Interviewer: How does a binder cover a long, helical surface where oily side chains lie among charged ones? That is the problem posed by UPF0122 protein IAB14_05040, from Eubacteriales.

The target sequence is MEREKDIRIGILNDYYGSMLTDYQREMVRLYYDRDLSLAEIAEQYGVSRQAVREVLVRSRQKLLEWEDRLHLLAKLASVADKIEALIDRTDDPVLTTALQAILAEVKDI

The starting design, a 90-residue minibinder, is DDEEEEEEELEELEELEKQEKALKKWIKLLKSILRKLRAIEDKVEDKDDKKEYEKIYKKIKKLLKKVRRVRRAVKRRAEERRKKKKKKKD

Predicted structure:
């Protein structure tokens, strides 16, 4: 059975990766976003595959715990959806422009 | 051993400092969003649109409150770690 990488972890790293060490953040980026194997990452860093795996497991758990604690990703996605719906309902171009600027700022977190 | 324990302590302090920095950045952004939402409050005239506006505002405000609380907890933990590390150097 082929193991598939959880794409959600890469997304969580976009939000919470700045809370990890630079090493942890980069390891997650290489594995989940760049889709490198454990062997490829281990070679790049001159460490064992097991050392890479241990960092990734620990980092993944921290990312999941932050989202469980804050729900930042889920709440901002919900807010963005609600702002988009409000934009679609309004016919005031001044209000629409202001809401679009707010939406951009929400999406840029 | 002492070297492994010291590396783990340094990594933990580095993480706490990064966590506080990230939380402060999010607080700033959430406050900016709330300020912009407040600036358009009187432009939202439709009764149903006002209800949706209020939901959006409330969600952001609640999130800001939670992020502030977490940031204070992280700051306290970082301070405790710095004090503990300083005592070990004696």
């Amino acid at each position: 059975m082929e193991r598939e990488k959880d794409i959600r972890i890469g997304i969580l790293n976009d939000y919470y990766g700045s809370m990890l060490t630079d090493y942890q953040r980069e390891m997650v980026r290489l594995y989940y976003d760049r889709d490198l194997s454990l062997a490829e990452i281990a070679e790049q860093y001159g460490v064992s595959r097991q050392a890479v795996r241990e960092v990734l497991v620990r980092s993944r758990q921290k990312l999941l715990e932050w989202e469980d604690r804050l729900h930042l990703l889920a709440k901002l996605a919900s807010v963005a959806d609600k702002i988009e719906a409000l934009i679609d309902r309004t016919d005031d171009p001044v209000l629409t422009t202001a809401l679009q600027a707010i939406l951009a700022e929400v999406k840029d977190i | 051993d002492d070297e492994e324990e010291e590396e783990e302590e340094l990594e933990e302090l580095e993480e706490l400092e990064k966590q506080e920095k990230a939380l402060k950045k999010w607080i700033k952004l959430l406050k900016s969003i709330l300020r912009k939402l407040r600036a358009i409050e009187d432009k939202v005239e439709d009764k149903d649109d006002k209800k949706e506006y209020e939901k959006i505002y409330k969600k952001i405000k609640k999130l800001l409150k939670k992020v502030r609380r977490v940031r204070r907890a992280v700051k306290r933990r970082a301070e405790e770690r710095r004090k503990k590390k300083k005592k070990k150097k004696d």

Designer: It lays two helices along that surface. Every structure and outcome here is computed, not measured. Each round makes substitutions in the binder and compares the result with the reference, the best design so far.

Interviewer: Ile60, on the binder's second helix, rests on target Val79. Would Ile60→His hurt the grip?

Designer: Yes, predicted binding is far weaker, so the starting design remains the reference. His60 only grazes target Leu76 and Val79. A polar ring probably suits these hydrocarbon side chains less well than isoleucine.

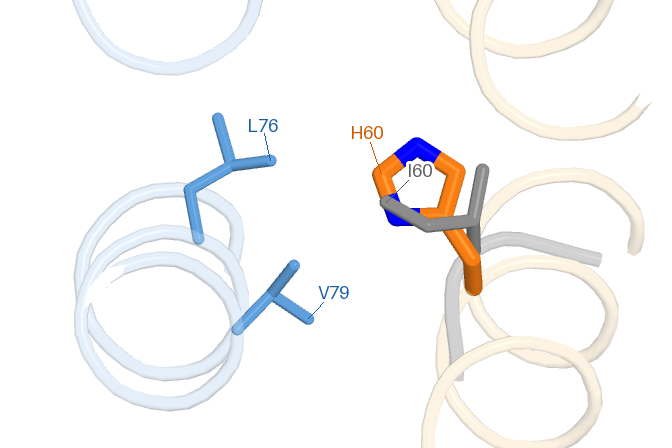
Ile60→His beside target Leu76 and Val79, with the old side chain gray, the new one orange and target residues blue. Only one of the repeated predictions is pictured each time, with dashes for its possible hydrogen bonds; the description keeps to bonds found in a majority of the models.

Interviewer: Leu29 touches target Ile109, Ile33 meets Glu105 and Val106, Lys36 meets Ile102 and pairs with Glu105, and Ile56 touches Lys82 and Ile83. Is binding better after Leu29→Arg, Ile33→Leu, Lys36→Ile and Ile56→Ala, or not?

Designer: Not. It's predicted to be far worse, with no reliable placement on the target. Adding charge and removing bulk at nonpolar contacts could both hurt, but no substitution is isolated.

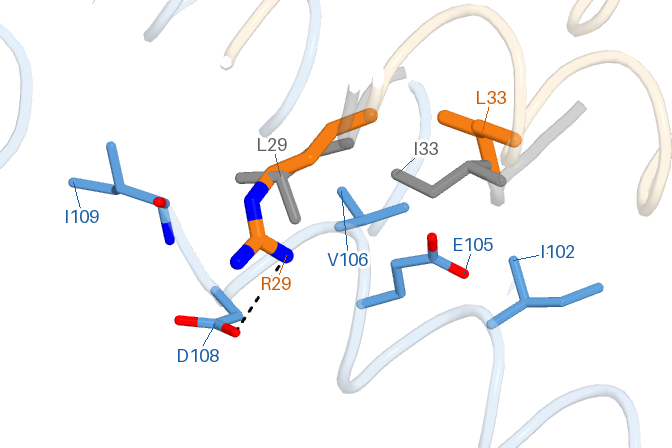
Ile33→Leu and Leu29→Arg with target Ile102, Glu105, Val106 and Ile109.

Interviewer: Lys43, at the end of the first helix, leans on target Val94. Does binding survive Lys43→Tyr intact?

Designer: No, it weakens in the prediction. Tyrosine still leans on Val94, so the contacts don't explain the loss.

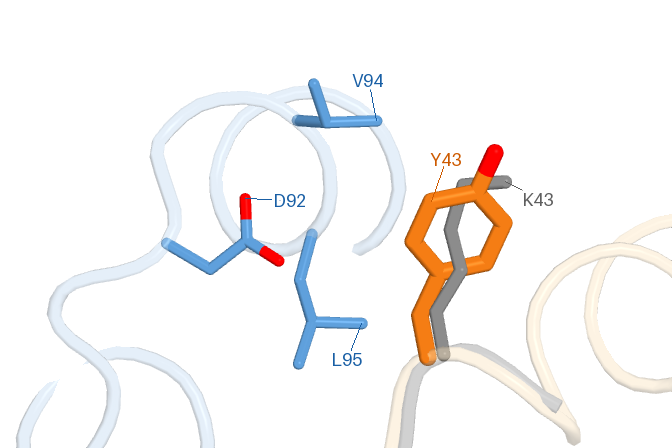
Lys43→Tyr near target Asp92, Val94 and Leu95.

Interviewer: Trp26, in the first helix, sits among target Tyr15, Tyr16, Met19, Leu70, Leu72 and Ile109. Would you expect Trp26→Phe to loosen the hold?

Designer: No, it tightens the predicted hold, and this becomes the reference. Phe26 settles against target Tyr16, Leu72 and Ile109. It touches less, but a smaller ring without a polar NH may fit this largely hydrophobic pocket more comfortably.

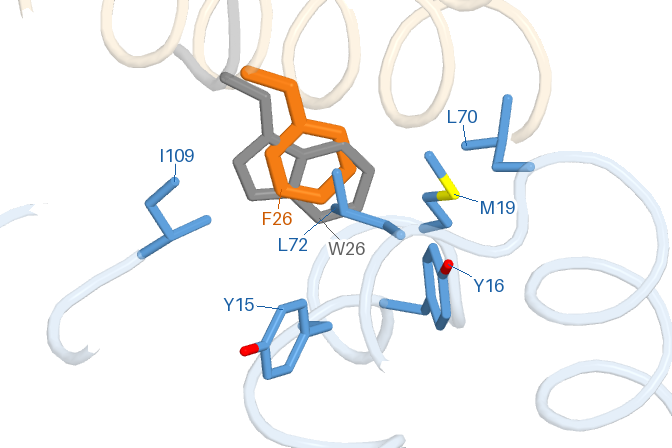
Trp26→Phe among target Tyr15, Tyr16, Met19, Leu70, Leu72 and Ile109.

Interviewer: Ala22 touches target Met19, Lys43 touches Val94, Asp48 skims Arg89, and Val70 lies on Trp66, Arg69 and Leu70. Tell me whether Ala22→Gln, Lys43→Tyr, Asp48→Glu and Val70→Ala leave binding better or worse.

Designer: Worse, by prediction. Gln22 adds hydrogen bonds to target Ser18 and the Tyr15 backbone, Tyr43 and Glu48 keep the same neighbors, and Ala70 loses most of its contact. Tyr43 is a suspect, given its earlier result alone.

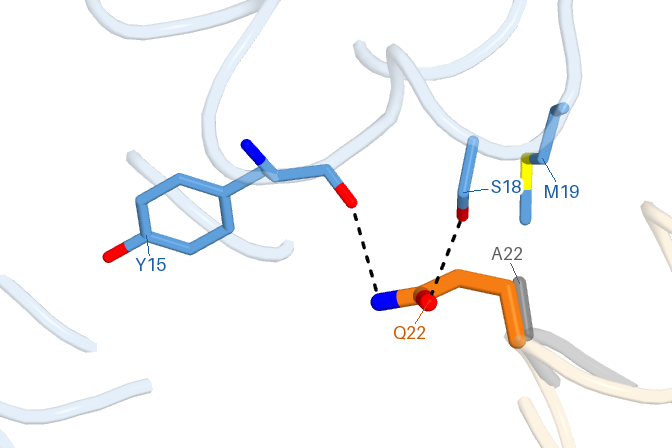
Ala22→Gln beside target Tyr15, Ser18 and Met19.

Interviewer: Glu15 forms a salt bridge with target Lys62, Ser32 hydrogen-bonds to Glu105, Leu37 touches Ile102, and Lys43 touches Val94. Would Glu15→Asp, Ser32→Thr, Leu37→Met and Lys43→Gly hurt the grip?

Designer: Yes, predicted binding falls sharply, and no dependable pose emerges. Aspartate has less reach than glutamate and glycine tends to destabilize helices, but either explanation is a guess.

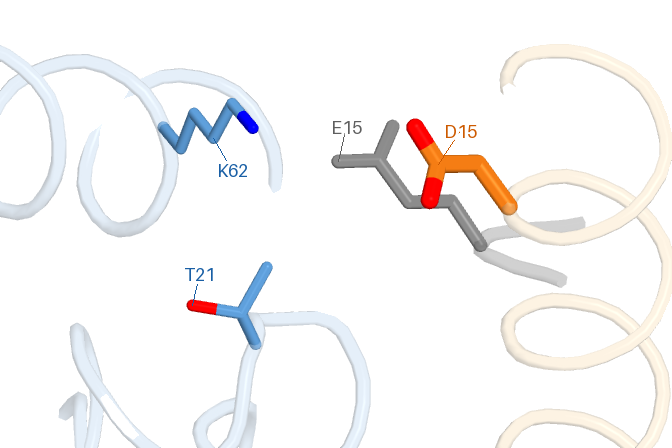
Glu15→Asp with target Thr21 and Lys62.

Interviewer: Lys18 pairs with target Asp22. Lys36 and Asp49 pair with target Glu105 and Arg89, also touching Ile102 and Leu86, respectively. Binder Arg69 has no steady partner. Is binding better after Lys18→Asn, Lys36→Asp, Asp49→Ile and Arg69→Ser, or not?

Designer: Better, yes, in the prediction, and all four enter the reference. Asn18 touches target Met19 and hydrogen-bonds to the Leu20 backbone, while Ile49 lies against Leu86 and Thr90. Ser69 stays free, and binder Glu11 and Glu14 reach target Thr21. Closer packing may outweigh losing three salt bridges and putting Asp36 near the target's negative Glu105, though the credit belongs to the set.

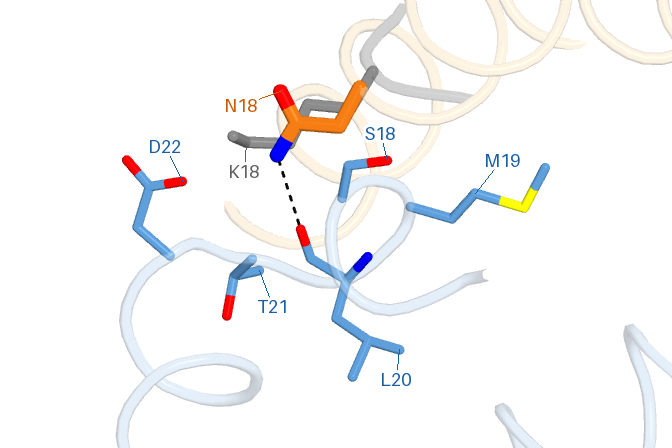
Lys18→Asn beside target Met19, Leu20, Thr21 and Asp22.

Interviewer: Asp48 only skims target Arg89. Does binding survive Asp48→Lys intact?

Designer: Yes, predicted binding is about the same, so the reference stays. Lysine skims Arg89 too, probably too loosely for the charge reversal to matter.

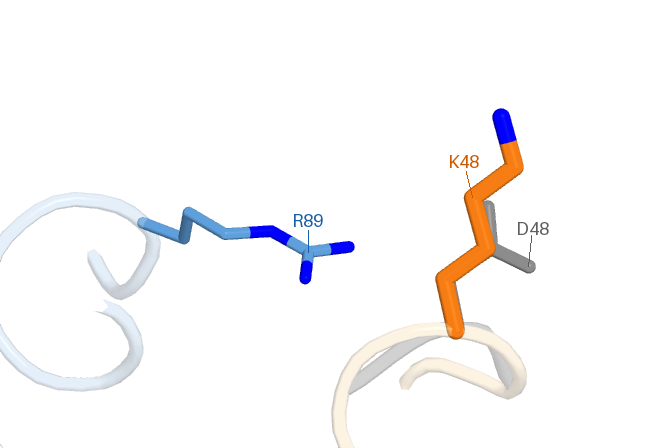
Asp48→Lys near target Arg89.

Interviewer: Lys55, on the second helix, has no lasting target contact. Would you expect Lys55→Asn to loosen the hold?

Designer: No, the modelled hold is essentially unchanged, and we keep lysine. Asparagine finds no partner either, suggesting this position lies outside the interface.

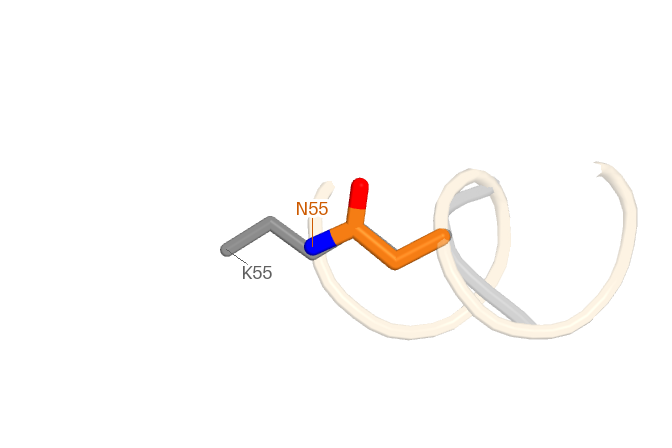
Lys55→Asn, with no target residue close enough to draw.

Interviewer: Glu11 touches target Thr21, Ile33 meets Glu105 and Val106, and Leu30 and Tyr53 graze Leu76 and Leu86, respectively. Tell me whether Glu11→Leu, Leu30→Tyr, Ile33→Met and Tyr53→His leave binding better or worse.

Designer: Far worse, as computed. Leu11 and His53 make only faint contact, and Met33 keeps the same partners. Tyr30 presses on target Leu72 and Leu76, while binder Leu63 loses Leu76. The ring may crowd its neighbor, though the other substitutions could contribute.

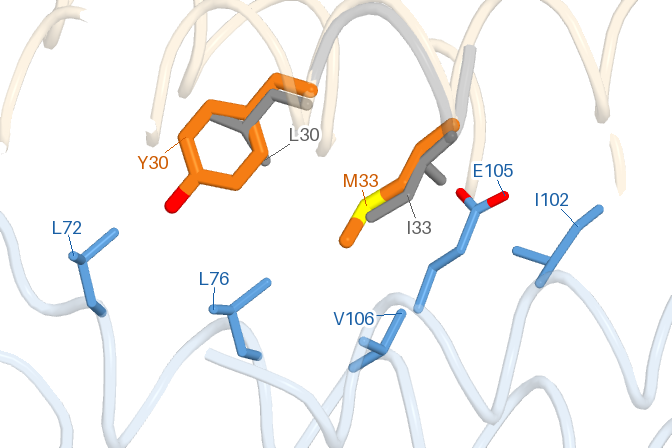
Ile33→Met and Leu30→Tyr with target Leu72, Leu76, Glu105 and Val106.

Interviewer: Gln19 touches target Met19 and Trp66, Ser32 bonds to Glu105, Ile56 covers Lys82, Ile83 and Leu86, and Val67 grazes Leu70. Would Gln19→Val, Ser32→Lys, Ile56→Val and Val67→Gln hurt the grip?

Designer: Yes, they would weaken predicted binding. The binder shifts, and although Lys32 gains a salt bridge to target Glu105, Val19 trades Met19 for Leu70 and Val56 loses Ile83. Gln67 makes little contact. The new charge pair apparently cannot offset the altered packing.

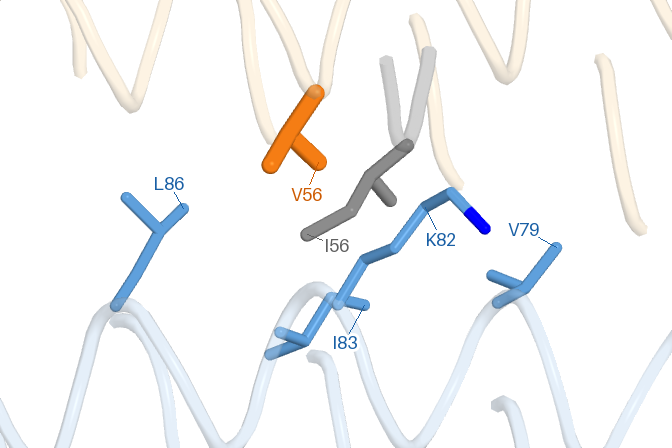
Ile56→Val beside target Val79, Lys82, Ile83 and Leu86.

Interviewer: Ala22 and Leu23 both touch target Met19, Leu63 nestles against Leu72, Lys75 and Leu76, and Ala73 skims Arg69. Is binding better after Ala22→Lys, Leu23→Glu, Leu63→Tyr and Ala73→Val, or not?

Designer: Not. The prediction is much worse and gives no trustworthy pose. Charges beside the target's oily Met19, or a large ring in leucine's place, are plausible causes.

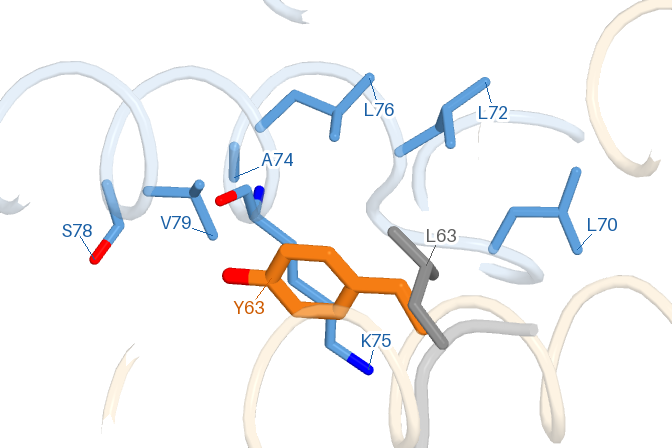
Leu63→Tyr, overlaid on the earlier design's pose, near target Leu72, Lys75 and Leu76.

Interviewer: Glu12 has no steady partner, Leu29 touches target Ile109, Asp36 touches Ile102 near Glu105, and Val70 lies on Trp66, Arg69 and Leu70. Does binding survive Glu12→Lys, Leu29→Gln, Asp36→Lys and Val70→Ala intact?

Designer: Yes, roughly intact in the prediction, and the reference stands. Lys12 is free, Gln29 still touches target Ile109, and Ala70 makes only light contact. Lys36 restores the salt bridge to target Glu105 with no net benefit, so that pair may matter little, unless other changes mask it.

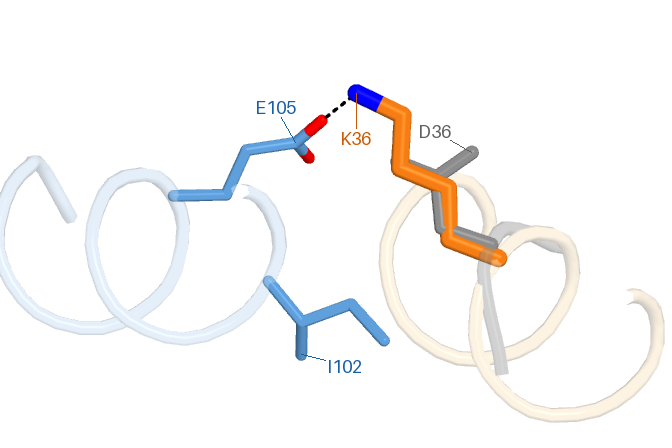
Asp36→Lys beside target Ile102 and Glu105.

Interviewer: Would you expect Val70→Ala alone, at that same contact with target Trp66, Arg69 and Leu70, to loosen the hold?

Designer: No, the expected hold is about the same, and valine stays. Alanine hardly reaches those residues, but binder Leu23 now meets target Trp66, which may compensate.

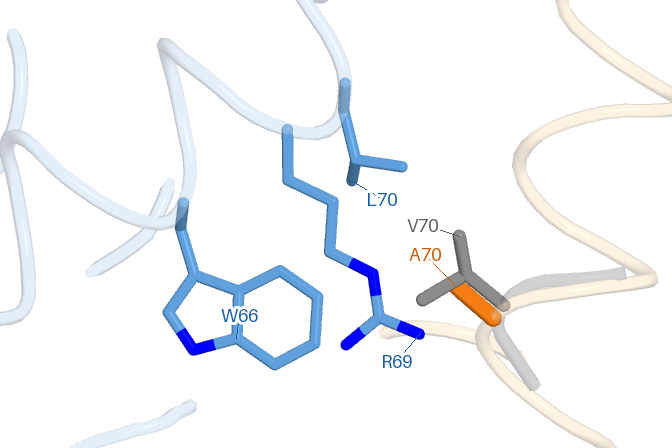
Val70→Ala near target Trp66, Arg69 and Leu70.

Interviewer: Glu14 touches target Thr21 and bonds to the Asp22 backbone, Leu29 touches Ile109, and Glu52 touches Leu86. Lys59 lies along target Lys75 and Val79 and bonds to Ser78. Tell me whether Glu14→Asn, Leu29→Asn, Glu52→Trp and Lys59→Gly leave binding better or worse.

Designer: Much worse, by prediction. Trp52 spreads over target Lys82, Ala85 and Arg89, and Asn29 keeps Ile109, but Asn14 and Gly59 lose nearly all contact. Those losses, perhaps with a helix loosened by glycine, may outweigh the new surface.

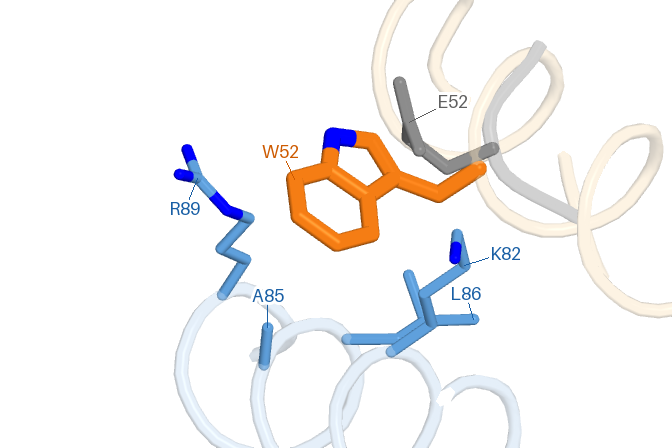
Glu52→Trp with target Lys82, Ala85, Leu86 and Arg89.

Interviewer: Val44, in the binder's loop, touches target Leu95, Tyr53 grazes Leu86, Lys59 meets Lys75, Ser78 and Val79, and Val74 grazes Trp66. Would Val44→Tyr, Tyr53→Val, Lys59→Gln and Val74→Tyr hurt the grip?

Designer: Yes, modelled binding weakens. Hydrogen bonds form from Tyr44 to the target's Leu95 backbone, Gln59 to Lys82, and Tyr74 to Trp66 and Arg69, while Val53 stays marginal. However, binder Ile56 loses target Leu86 and Lys43 loses Val94, so the bonds may come at the expense of fit.

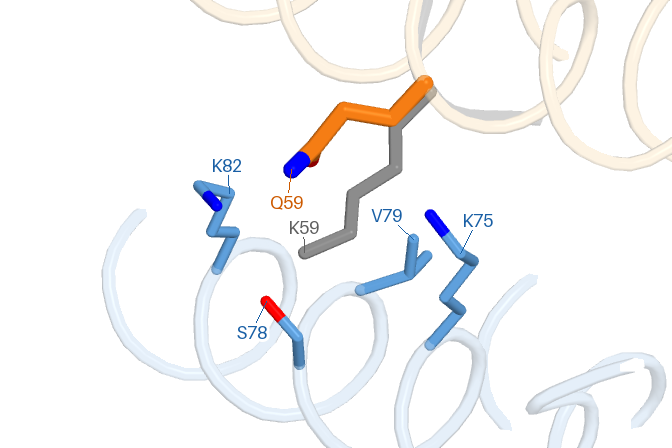
Lys59→Gln beside target Lys75, Ser78, Val79 and Lys82.

Interviewer: Leu29 touches target Ile109, Leu30 grazes Leu76, Ile49 lies on Leu86 and Thr90, and Tyr53 grazes Leu86. Is binding better after Leu29→Met, Leu30→Trp, Ile49→Val and Tyr53→Phe, or not?

Designer: Not. It's predicted to be worse. Met29 keeps target Ile109, Trp30 reaches Leu76, Val79 and Ile109, and Phe53 meets Leu86 and Leu99. Yet Val49 barely holds contact, and binder Phe26 loses target Tyr16. Added bulk may be disturbing the existing fit.

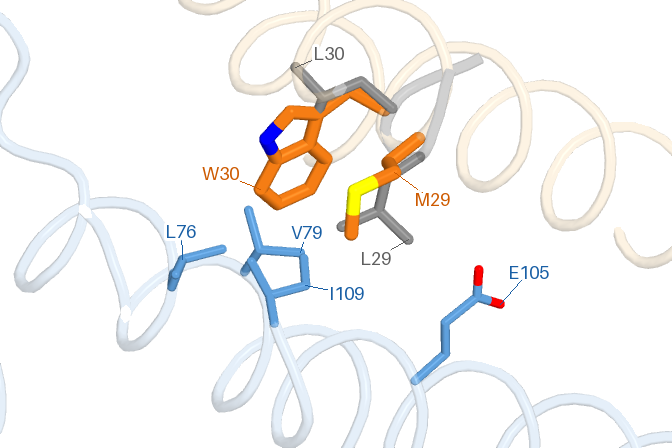
Leu30→Trp and Leu29→Met with target Leu76, Val79, Glu105 and Ile109.

Interviewer: Which design comes out best overall?

Designer: The one carrying Trp26→Phe, Lys18→Asn, Lys36→Asp, Asp49→Ile and Arg69→Ser. Its interface is confidently modelled, and it is predicted to bind far better than the start.

Its sequence is DDEEEEEEELEELEELENQEKALKKFIKLLKSILRDLRAIEDKVEDKDIKKEYEKIYKKIKKLLKKVRSVRRAVKRRAEERRKKKKKKKD

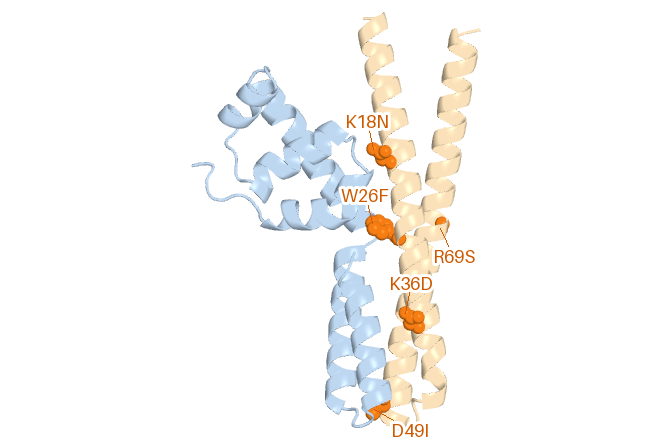
The final complex, with the target pale blue, the binder pale orange and side chains that differ from the start as orange spheres.

Interviewer: What does this target want from a binder?

Designer: The predictions favor a well-fitted hydrophobic strip. The clearest preferences are phenylalanine over tryptophan at binder position 26, against target Tyr16, Leu72 and Ile109, and isoleucine over histidine at 60, against Val79. Grouped rounds more tentatively support keeping aliphatic side chains at binder positions 23, 33, 37, 49, 56 and 63, facing target Met19, Val106, Ile102, Leu86, Ile83 and Leu76, respectively.

Around that strip, the best design uses polar side chains: binder Glu14 and Asn18 bond to the target's backbone, and Lys59 to Ser78. Binder positions 48, 55 and 70 tolerate the changes tried. The predictions argue against tyrosine at 43 and, less directly, against large rings at 30, glycine in the helices, and salt bridges or hydrogen bonds gained at the cost of packing.